A glutamate on one of the target's helices faces the CDR2 loop of the starting nanobody, with a proline and two aspartates close by. The target is an ArsR family transcriptional regulator from Rothia, possibly a single domain of it. All structures and outcomes here come from computational prediction and assessment of the interface, not from measurement.

Target sequence: MKPVEDQSPEVLAAVYSFGNALRLAIIRRLQDGPKFRAEIIGDLDVSWTSASHQLQYLREQGLVIAEQVPGVGRPVRYSLDPERVDEVLQAFLAYFRGDSLDAP

Starting nanobody: QVQLQESGGGLVQAGGSLRLSCAASGSISNIKNTGWYRQAPGKEREFVATISSRGRTVYADSVKGRFTISRDNAKNTVYLQMNSLKPEDTAVYYCAVRILIDPEELLYTTYWGQGTQVTVSS

This is the structural model for those sequences.
Amino acid sequence: MKPVEDQSPEVLAAVYSFGNALRLAIIRRLQDGPKFRAEIIGDLDVSWTSASHQLQYLREQGLVIAEQVPGVGRPVRYSLDPERVDEVLQAFLAYFRGDSLDAP
Amino acid sequence: QVQLQESGGGLVQAGGSLRLSCAASGSISNIKNTGWYRQAPGKEREFVATISSRGRTVYADSVKGRFTISRDNAKNTVYLQMNSLKPEDTAVYYCAVRILIDPEELLYTTYWGQGTQVTVSS
Repeated sequence: MKPVEDQSPEVLAAVYSFGNALRLAIIRRLQDGPKFRAEIIGDLDVSWTSASHQLQYLREQGLVIAEQVPGVGRPVRYSLDPERVDEVLQAFLAYFRGDSLDAP
Repeated sequence: QVQLQESGGGLVQAGGSLRLSCAASGSISNIKNTGWYRQAPGKEREFVATISSRGRTVYADSVKGRFTISRDNAKNTVYLQMNSLKPEDTAVYYCAVRILIDPEELLYTTYWGQGTQVTVSS
């Protein structure tokens, strides 16, 4: 689908990330700090596979960071990237308000 | 492979200022960002500020306008200037460096300093 009305990649990232209920729930759960996958998606009312795909989408947008931490099996925790979250959120708000559409 | 040494913590009265330093040594390639986090007793570690490899800064809402993060690349040192300190800022402050360890999988890791105590008395 082509962008409409000068929608930047950051504006589209906001639409597809914040405008999807499951993705938004994942983002909300990460507001409290880093979490393991099971802590993020283990009790969502969807299949594990579906929730894992949504988490992967957020990683591809740079909103979620996967980080290897100490422990048995080299566990991975997920967190929000504050720089990317700010960039995407500010681009969305500027577009929504009709401000300048300068991409960062 | 990265070693971090914080300094500059201490006891200060409310309204005062402190400047924290974080000197990095060892292998310092592939840095995504360097930042400061803090942990008050009985609470989880929380984000304070980051500076990216390209120099973009991000702050927690609770410190915006009072704290400034900066970097001296020649010294491999990141600073946190803390002004208008409040008792609520009392915590152990940790320097953290986030490094990309697997570019194909976009996998990161974080190296942490030992922490420096900041105590703000009323």

Residues are numbered sequentially along each chain, not by an antibody scheme. The glutamate is the target's Glu83, in a patch with Asp81, Pro82 and Asp86. Beside it, the target's strand from Ile65 to Gln68 pairs with the binder's CDR3. Every mutation is made in the binder, on the current lead, which at first is the starting design.

Trial 1 changes glutamate 105 to phenylalanine in CDR3, where the backbone hydrogen-bonds to the target's Arg59. The variant is predicted to be about level with the current lead in binding and is not kept. The backbone bond survives, and the ring finds no partner. The binder's Asn33 and Thr50 pick up contacts with the target's Glu83, and its Lys32 closes on Asp81, to no net benefit.

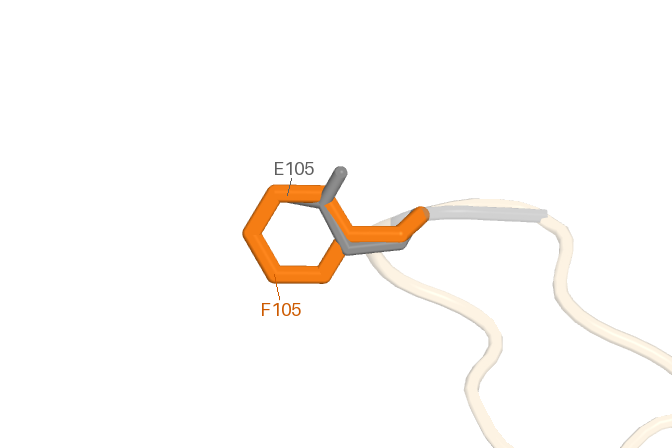
Glutamate 105 to phenylalanine, with the old side chain gray and the new one orange; target residues, blue in the close-ups, are too distant to be drawn here. Here and below, any dashes link polar atoms that lie close in one sampled model; the discussion ignores those that don't recur across predictions.

Trial 2 combines lysine 32 to tyrosine, glutamate 105 to proline and threonine 109 to arginine. Lys32 rests on the target's Ile65 and forms a salt bridge with Asp81, Glu105 bonds to Arg59, and Thr109 bonds to the backbone of Gln68. Once these are introduced, the predicted interaction weakens sharply, and the variant is dropped. No reliable complex emerges. Tyrosine gives up the positive charge and proline constrains the loop, but the blame cannot be divided among the three.

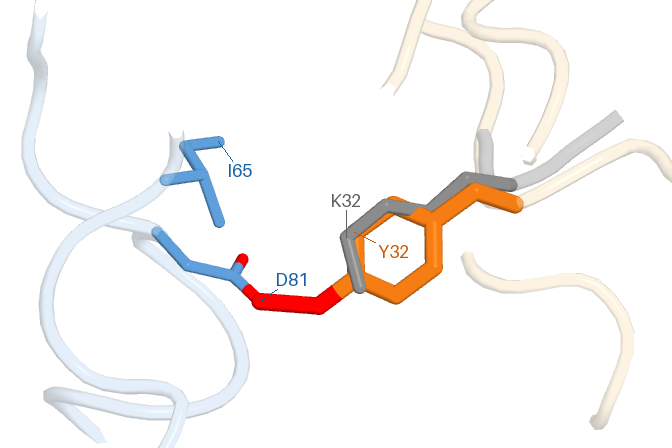
Lysine 32 to tyrosine, with the target's Ile65 and Asp81.

Trial 3 changes serine 52 to glycine in CDR2, where the serine only grazes the target's Glu83. Versus the current lead, the variant is predicted to bind better, and it takes over. Glycine also just brushes Glu83. The binder's Asn33 and Thr50 now engage that glutamate and Lys32 closes on Asp81, while Phe47 leaves the target's Pro82. Removing the side chain may let the loop settle more easily, but the same new contacts brought no benefit in trial 1, so they do not explain the gain.

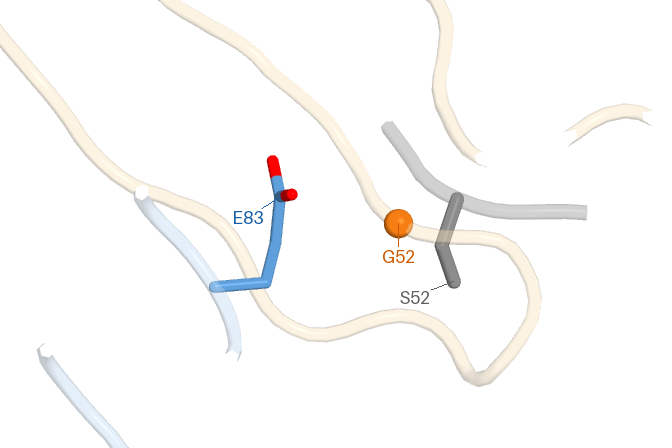
Serine 52 to glycine, with the target's Glu83.

Trial 4 changes valine 58 to isoleucine, at a CDR2 position lying against the target's Pro82 and Glu83. The predicted binding outcome is a loss relative to the current lead, which stays. Isoleucine retains only Pro82. The binder's Asn33 and Thr50 let go of Glu83, although Arg56 gains a backbone hydrogen bond to it. In this pose, the extra methyl group seems to disturb the fit around the glutamate.

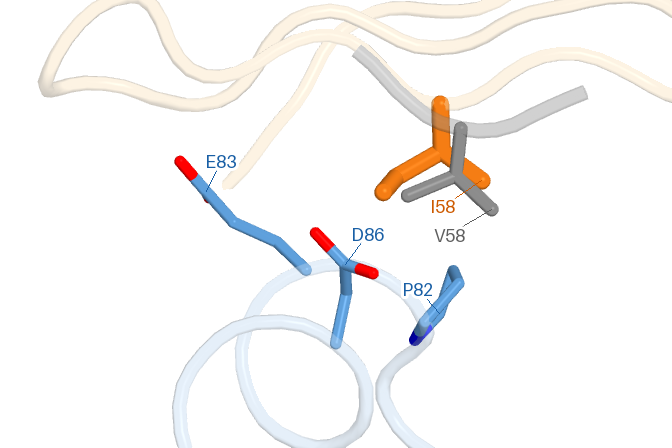
Valine 58 to isoleucine, with the target's Pro82, Glu83 and Asp86.

Trial 5 changes glycine 52 to glutamine, at the position that skims the target's Glu83. This mutation is expected to lower affinity greatly and is rejected. The binder can no longer be placed with confidence. With glycine ahead of serine and glutamine far behind, the likely explanation is lack of room.

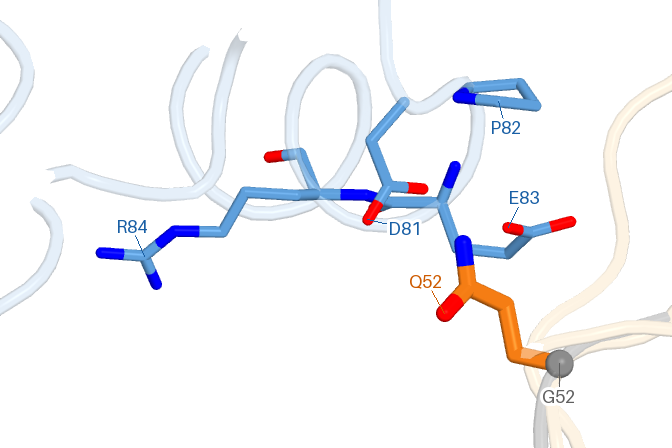
Glycine 52 to glutamine, overlaid on the earlier design's pose, with the target's Asp81, Pro82, Glu83 and Arg84.

Trial 6 changes tyrosine 108 to asparagine. The tyrosine leans on the target's Ile65, and its backbone pairs with those of Ala66 and Gln68. The variant is predicted to be much the same as the current lead in binding and is not adopted. Asparagine keeps these contacts and adds a hydrogen bond to the Ala66 backbone, while the binder's Thr109 loses its bond to Gln68 and Lys32 eases off Asp81. Strand pairing depends on the main chain, which probably explains why the ring is dispensable here.

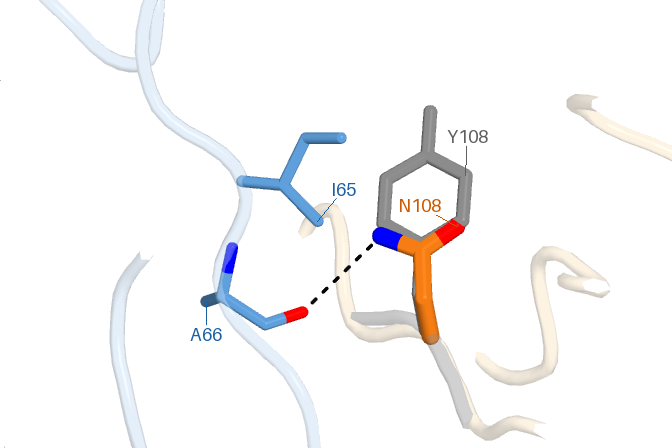
Tyrosine 108 to asparagine, with the target's Ile65 and Ala66.

Trial 7 combines threonine 50 to isoleucine, leucine 106 to glycine and leucine 107 to phenylalanine. Thr50 hydrogen-bonds to the target's Glu83, the Leu106 backbone bonds to Arg59, and Leu107 sits against Ala66, Glu67, Gln68 and Val76. With all three in place, the modelled interaction is essentially unchanged, and the current lead stays. Ile50 trades the hydrogen bond for packing against Pro82 and Glu83, Gly106 keeps the Arg59 bond, and Phe107 covers leucine's patch except for Glu67. The binder's Asn33 and Thr109 lose their contacts, so new packing may be offsetting lost polar bonds.

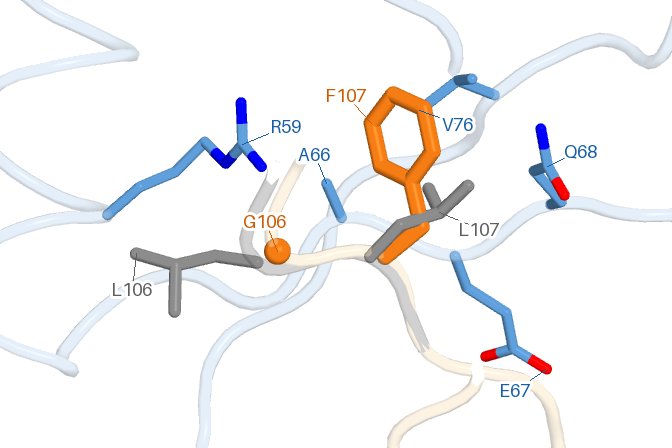
Leucine 107 to phenylalanine and leucine 106 to glycine, with the target's Arg59, Ala66, Glu67, Gln68 and Val76.

Trial 8 combines serine 53 to asparagine, arginine 98 to leucine and leucine 107 to phenylalanine. Ser53 has no steady partner, Arg98 touches the target's Ile65 and forms a salt bridge with Glu67, and Leu107 lies between the strand and Val76. Versus the current lead, the variant is predicted to bind about equally well, and it is set aside. Asn53 hardly reaches Glu83, Leu98 rests on Ile65 and Glu67, and Phe107 sits as in trial 7. The target's Glu83 switches from the binder's Asn33 and Thr50 to the backbone of Arg54, Gly55 and Arg56, apparently an even exchange.

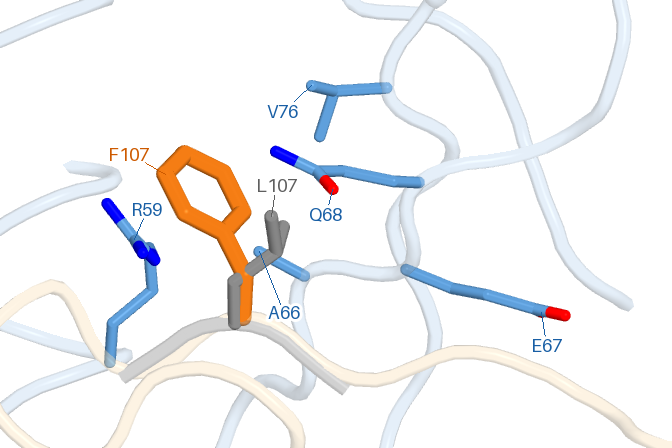
Leucine 107 to phenylalanine, with the target's Arg59, Ala66, Glu67, Gln68 and Val76.

Trial 9 combines asparagine 33 to glycine, glycine 52 to serine and glutamate 105 to proline. Asn33 hydrogen-bonds to the target's Glu83, Gly52 lies at its fringe, and Glu105 bonds to Arg59. The computed binding outcome is a heavy loss against the current lead, so none is kept. No trustworthy pose is found. Serine 52 undoes an earlier gain but was compatible with the starting complex. Proline 105, shared with trial 2, may distort the backbone that meets Arg59, though it is never tested alone.

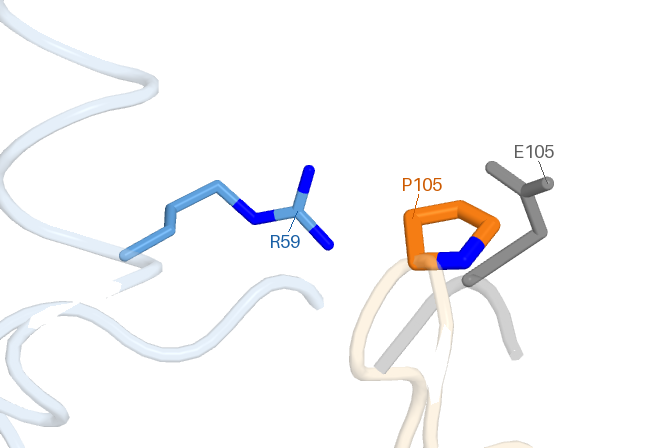
Glutamate 105 to proline, overlaid on the earlier design's pose, with the target's Arg59.

Trial 10 pairs arginine 98 to leucine with leucine 107 to phenylalanine, replacing the salt bridge to the target's Glu67 and the leucine beside Val76. The pair is expected to leave affinity about where it is and is not carried forward. Both new side chains sit as in trial 8, and Glu83 again moves to the CDR2 backbone, so that switch does not need Asn53. The salt bridge appears replaceable by nonpolar contact, at least alongside Phe107.

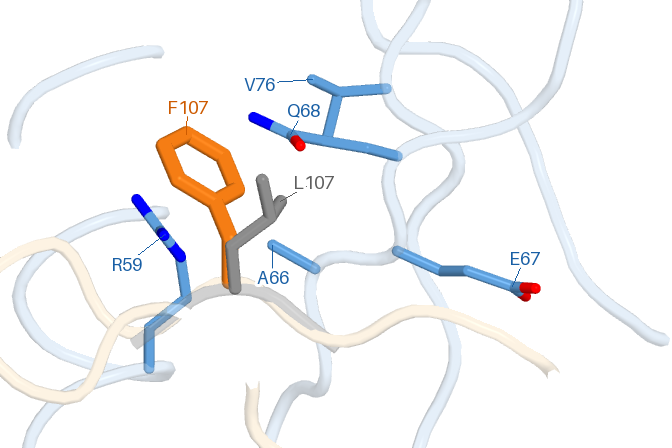
Leucine 107 to phenylalanine, with the target's Arg59, Val76 and Ala66 through Gln68.

Trial 11 combines asparagine 33 to leucine, threonine 50 to serine and threonine 110 to glutamate. Asn33 and Thr50 hydrogen-bond to the target's Glu83, and Thr110 holds Glu67 through both backbone and side chain. The variant is predicted to be a far weaker binder than the current lead and is discarded. Its placement on the target is uncertain. Glu110 would put a negative charge next to Glu67, and Leu33 cannot hydrogen-bond through its side chain, so either could contribute.

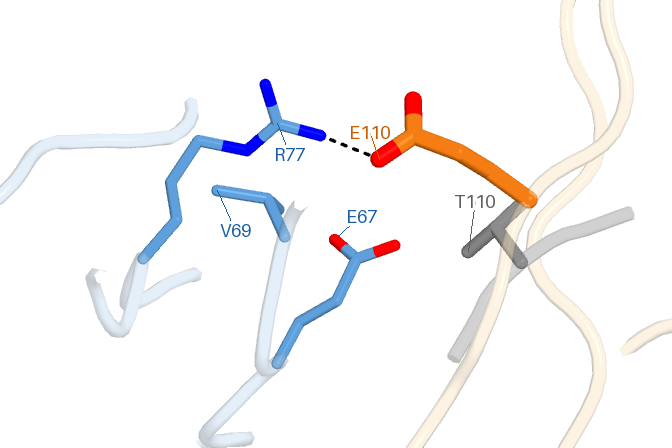
Threonine 110 to glutamate, with the target's Glu67, Val69 and Arg77.

Trial 12 changes leucine 106 to phenylalanine, where the backbone bonds to the target's Arg59. Once it is introduced, the predicted interaction weakens markedly, and the current lead stands. The ring lies against the target's Glu60, and the Arg59 bond is gone. The binder's Asn33 also leaves Glu83, and Lys32 loosens at Asp81. Leucine and glycine both allow the backbone bond, which suggests that the bulkier ring pulls the loop out of position.

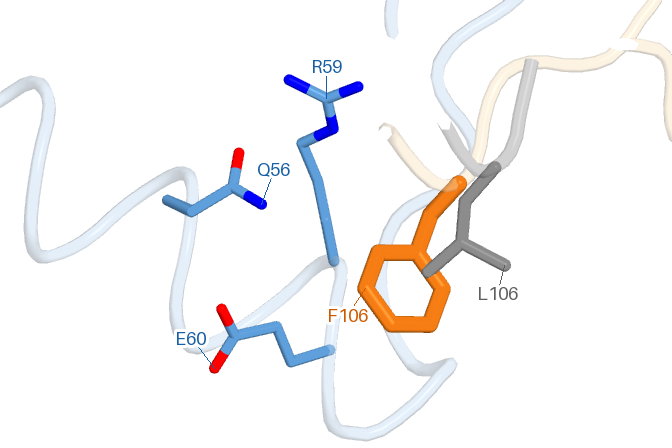
Leucine 106 to phenylalanine, with the target's Gln56, Arg59 and Glu60.

Trial 13 pairs glutamate 104 to aspartate with leucine 106 to glycine. Glu104 makes no lasting contact, and Leu106 meets the target's Arg59 through its backbone. Versus the current lead, the pair is predicted to bind better, and both mutations are carried forward. Asp104 likewise has no steady partner, Gly106 retains the bond, and the binder's Arg56 loses some packing against the target's Asp86. These contacts do not account for the gain. Smaller side chains may ease the loop's shape, but neither mutation can be credited alone.

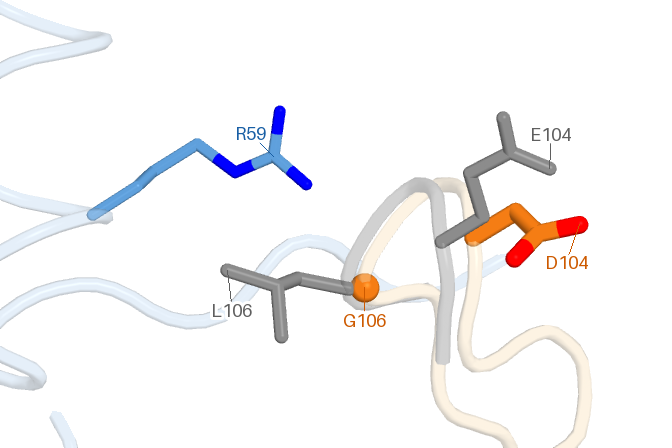
Leucine 106 to glycine and glutamate 104 to aspartate, with the target's Arg59.

Trial 14 pairs lysine 32 to aspartate with tyrosine 108 to phenylalanine. Lys32 forms the salt bridge to the target's Asp81, both residues touch Ile65, and Tyr108 pairs with the strand. The mutations are expected to cut affinity severely and are rejected. The prediction yields no dependable complex. Since position 108 accepted asparagine earlier, the likelier cause is Asp32, which would turn attraction to Asp81 into repulsion.

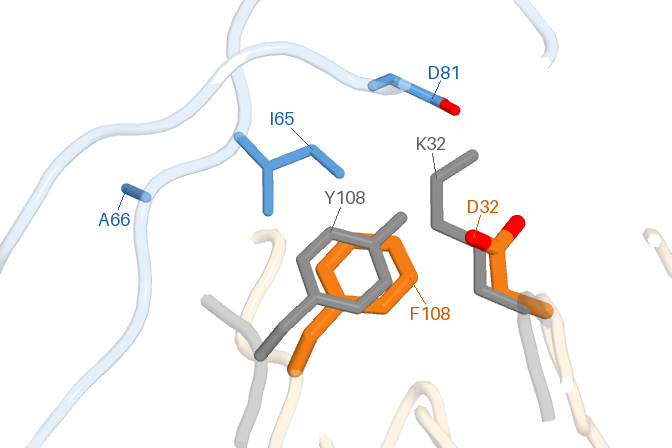
Tyrosine 108 to phenylalanine and lysine 32 to aspartate, overlaid on the earlier design's pose, with the target's Ile65, Ala66 and Asp81.

Trial 15 pairs arginine 56 to lysine with tyrosine 108 to asparagine. Arg56 lies along the target's Glu83 and Glu87 and forms a salt bridge with Asp86, while Tyr108 sits on the strand by Ile65. The predicted binding outcome is a large loss, and the current lead remains. The model settles on no convincing pose. Asn108 was neutral on an earlier lead, so suspicion falls on Lys56, which keeps the charge but lacks arginine's broad hydrogen-bonding group. The two could also be harmful only together.

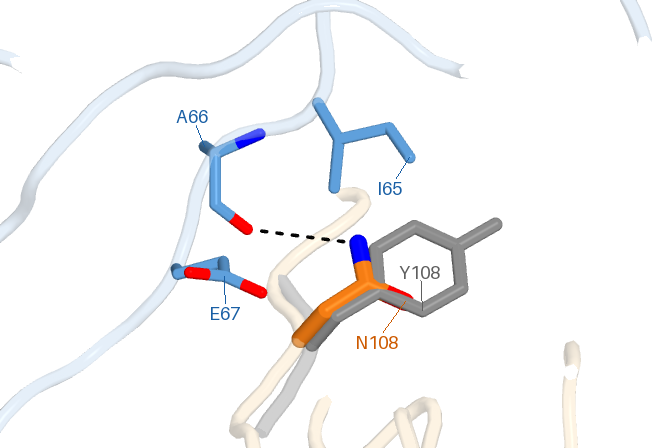
Tyrosine 108 to asparagine, with the target's Ile65, Ala66 and Glu67.

Trial 16 combines valine 58 to isoleucine, arginine 98 to leucine and leucine 107 to phenylalanine. Val58 touches the target's Pro82, Glu83 and Asp86, Arg98 meets Ile65 and Glu67, and Leu107 spans Ala66 to Gln68 and Val76. The variant is predicted to be a stronger binder than the current lead and replaces it. The pose shifts: Ile58 now meets the target's Asp32, Leu80 and Pro82, Leu98 lies on Ile65 and Glu67, and Phe107 reaches Arg59 as well as Ala66, Gln68 and Val76. The binder's Phe47 settles on the target's loop from Asp32 to Pro34, while Asn33 and Thr50 release Glu83. On the earlier lead, Ile58 alone lost ground and the other two were neutral, so the gain probably depends on the combination, perhaps including Asp104 and Gly106.

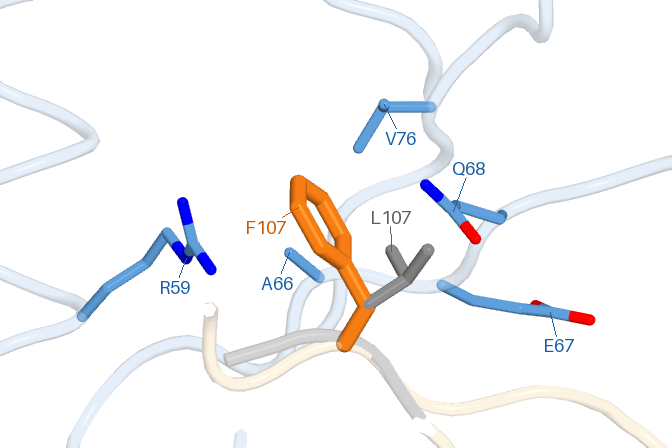
Leucine 107 to phenylalanine, with the target's Arg59, Ala66, Glu67, Gln68 and Val76.

This design is the best overall and is predicted to bind far better than the start, with a confidently modelled interface. It carries Gly52, Ile58, Leu98, Asp104, Gly106 and Phe107.

Final nanobody: QVQLQESGGGLVQAGGSLRLSCAASGSISNIKNTGWYRQAPGKEREFVATIGSRGRTIYADSVKGRFTISRDNAKNTVYLQMNSLKPEDTAVYYCAVLILIDPDEGFYTTYWGQGTQVTVSS

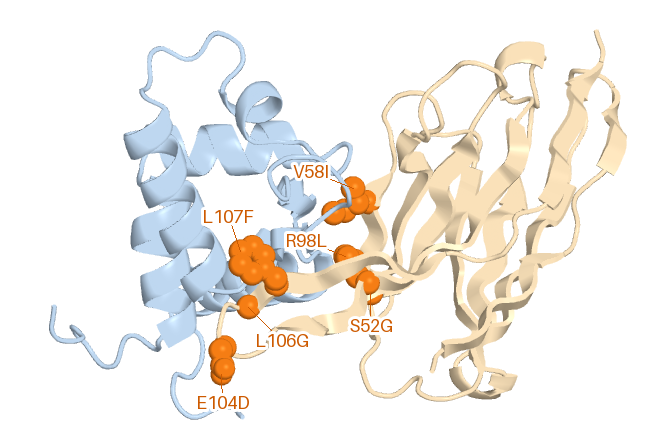
The whole final complex, with the target pale blue, the binder pale orange and the side chains that differ from the start as orange spheres.

At the target's acidic patch, the predictions favor lysine at binder position 32 for Asp81 and arginine at 56 for Asp86. They favor glycine at 52, in a CDR2 loop whose backbone from 53 to 56 cups the target's Glu83, with the binder's Arg54 adding a salt bridge. Along the target's strand, they favor intact backbone pairing at binder position 108, threonine at 110 for Glu67, and a backbone at 105 and 106 free to reach Arg59, with glycine at 106 and aspartate at 104. Nonpolar side chains at binder positions 58, 98 and 107 are favored as a set, covering the target's Leu80 and Pro82, Ile65 and Val76 respectively, with the binder's Phe47 against the nearby loop.

The clearest things to avoid are a long side chain at binder position 52 and an aromatic ring at 106. On weaker evidence from combined mutations, the predictions also disfavor proline at 105, acidic residues at 32 or 110, and replacing Lys32 or Arg56.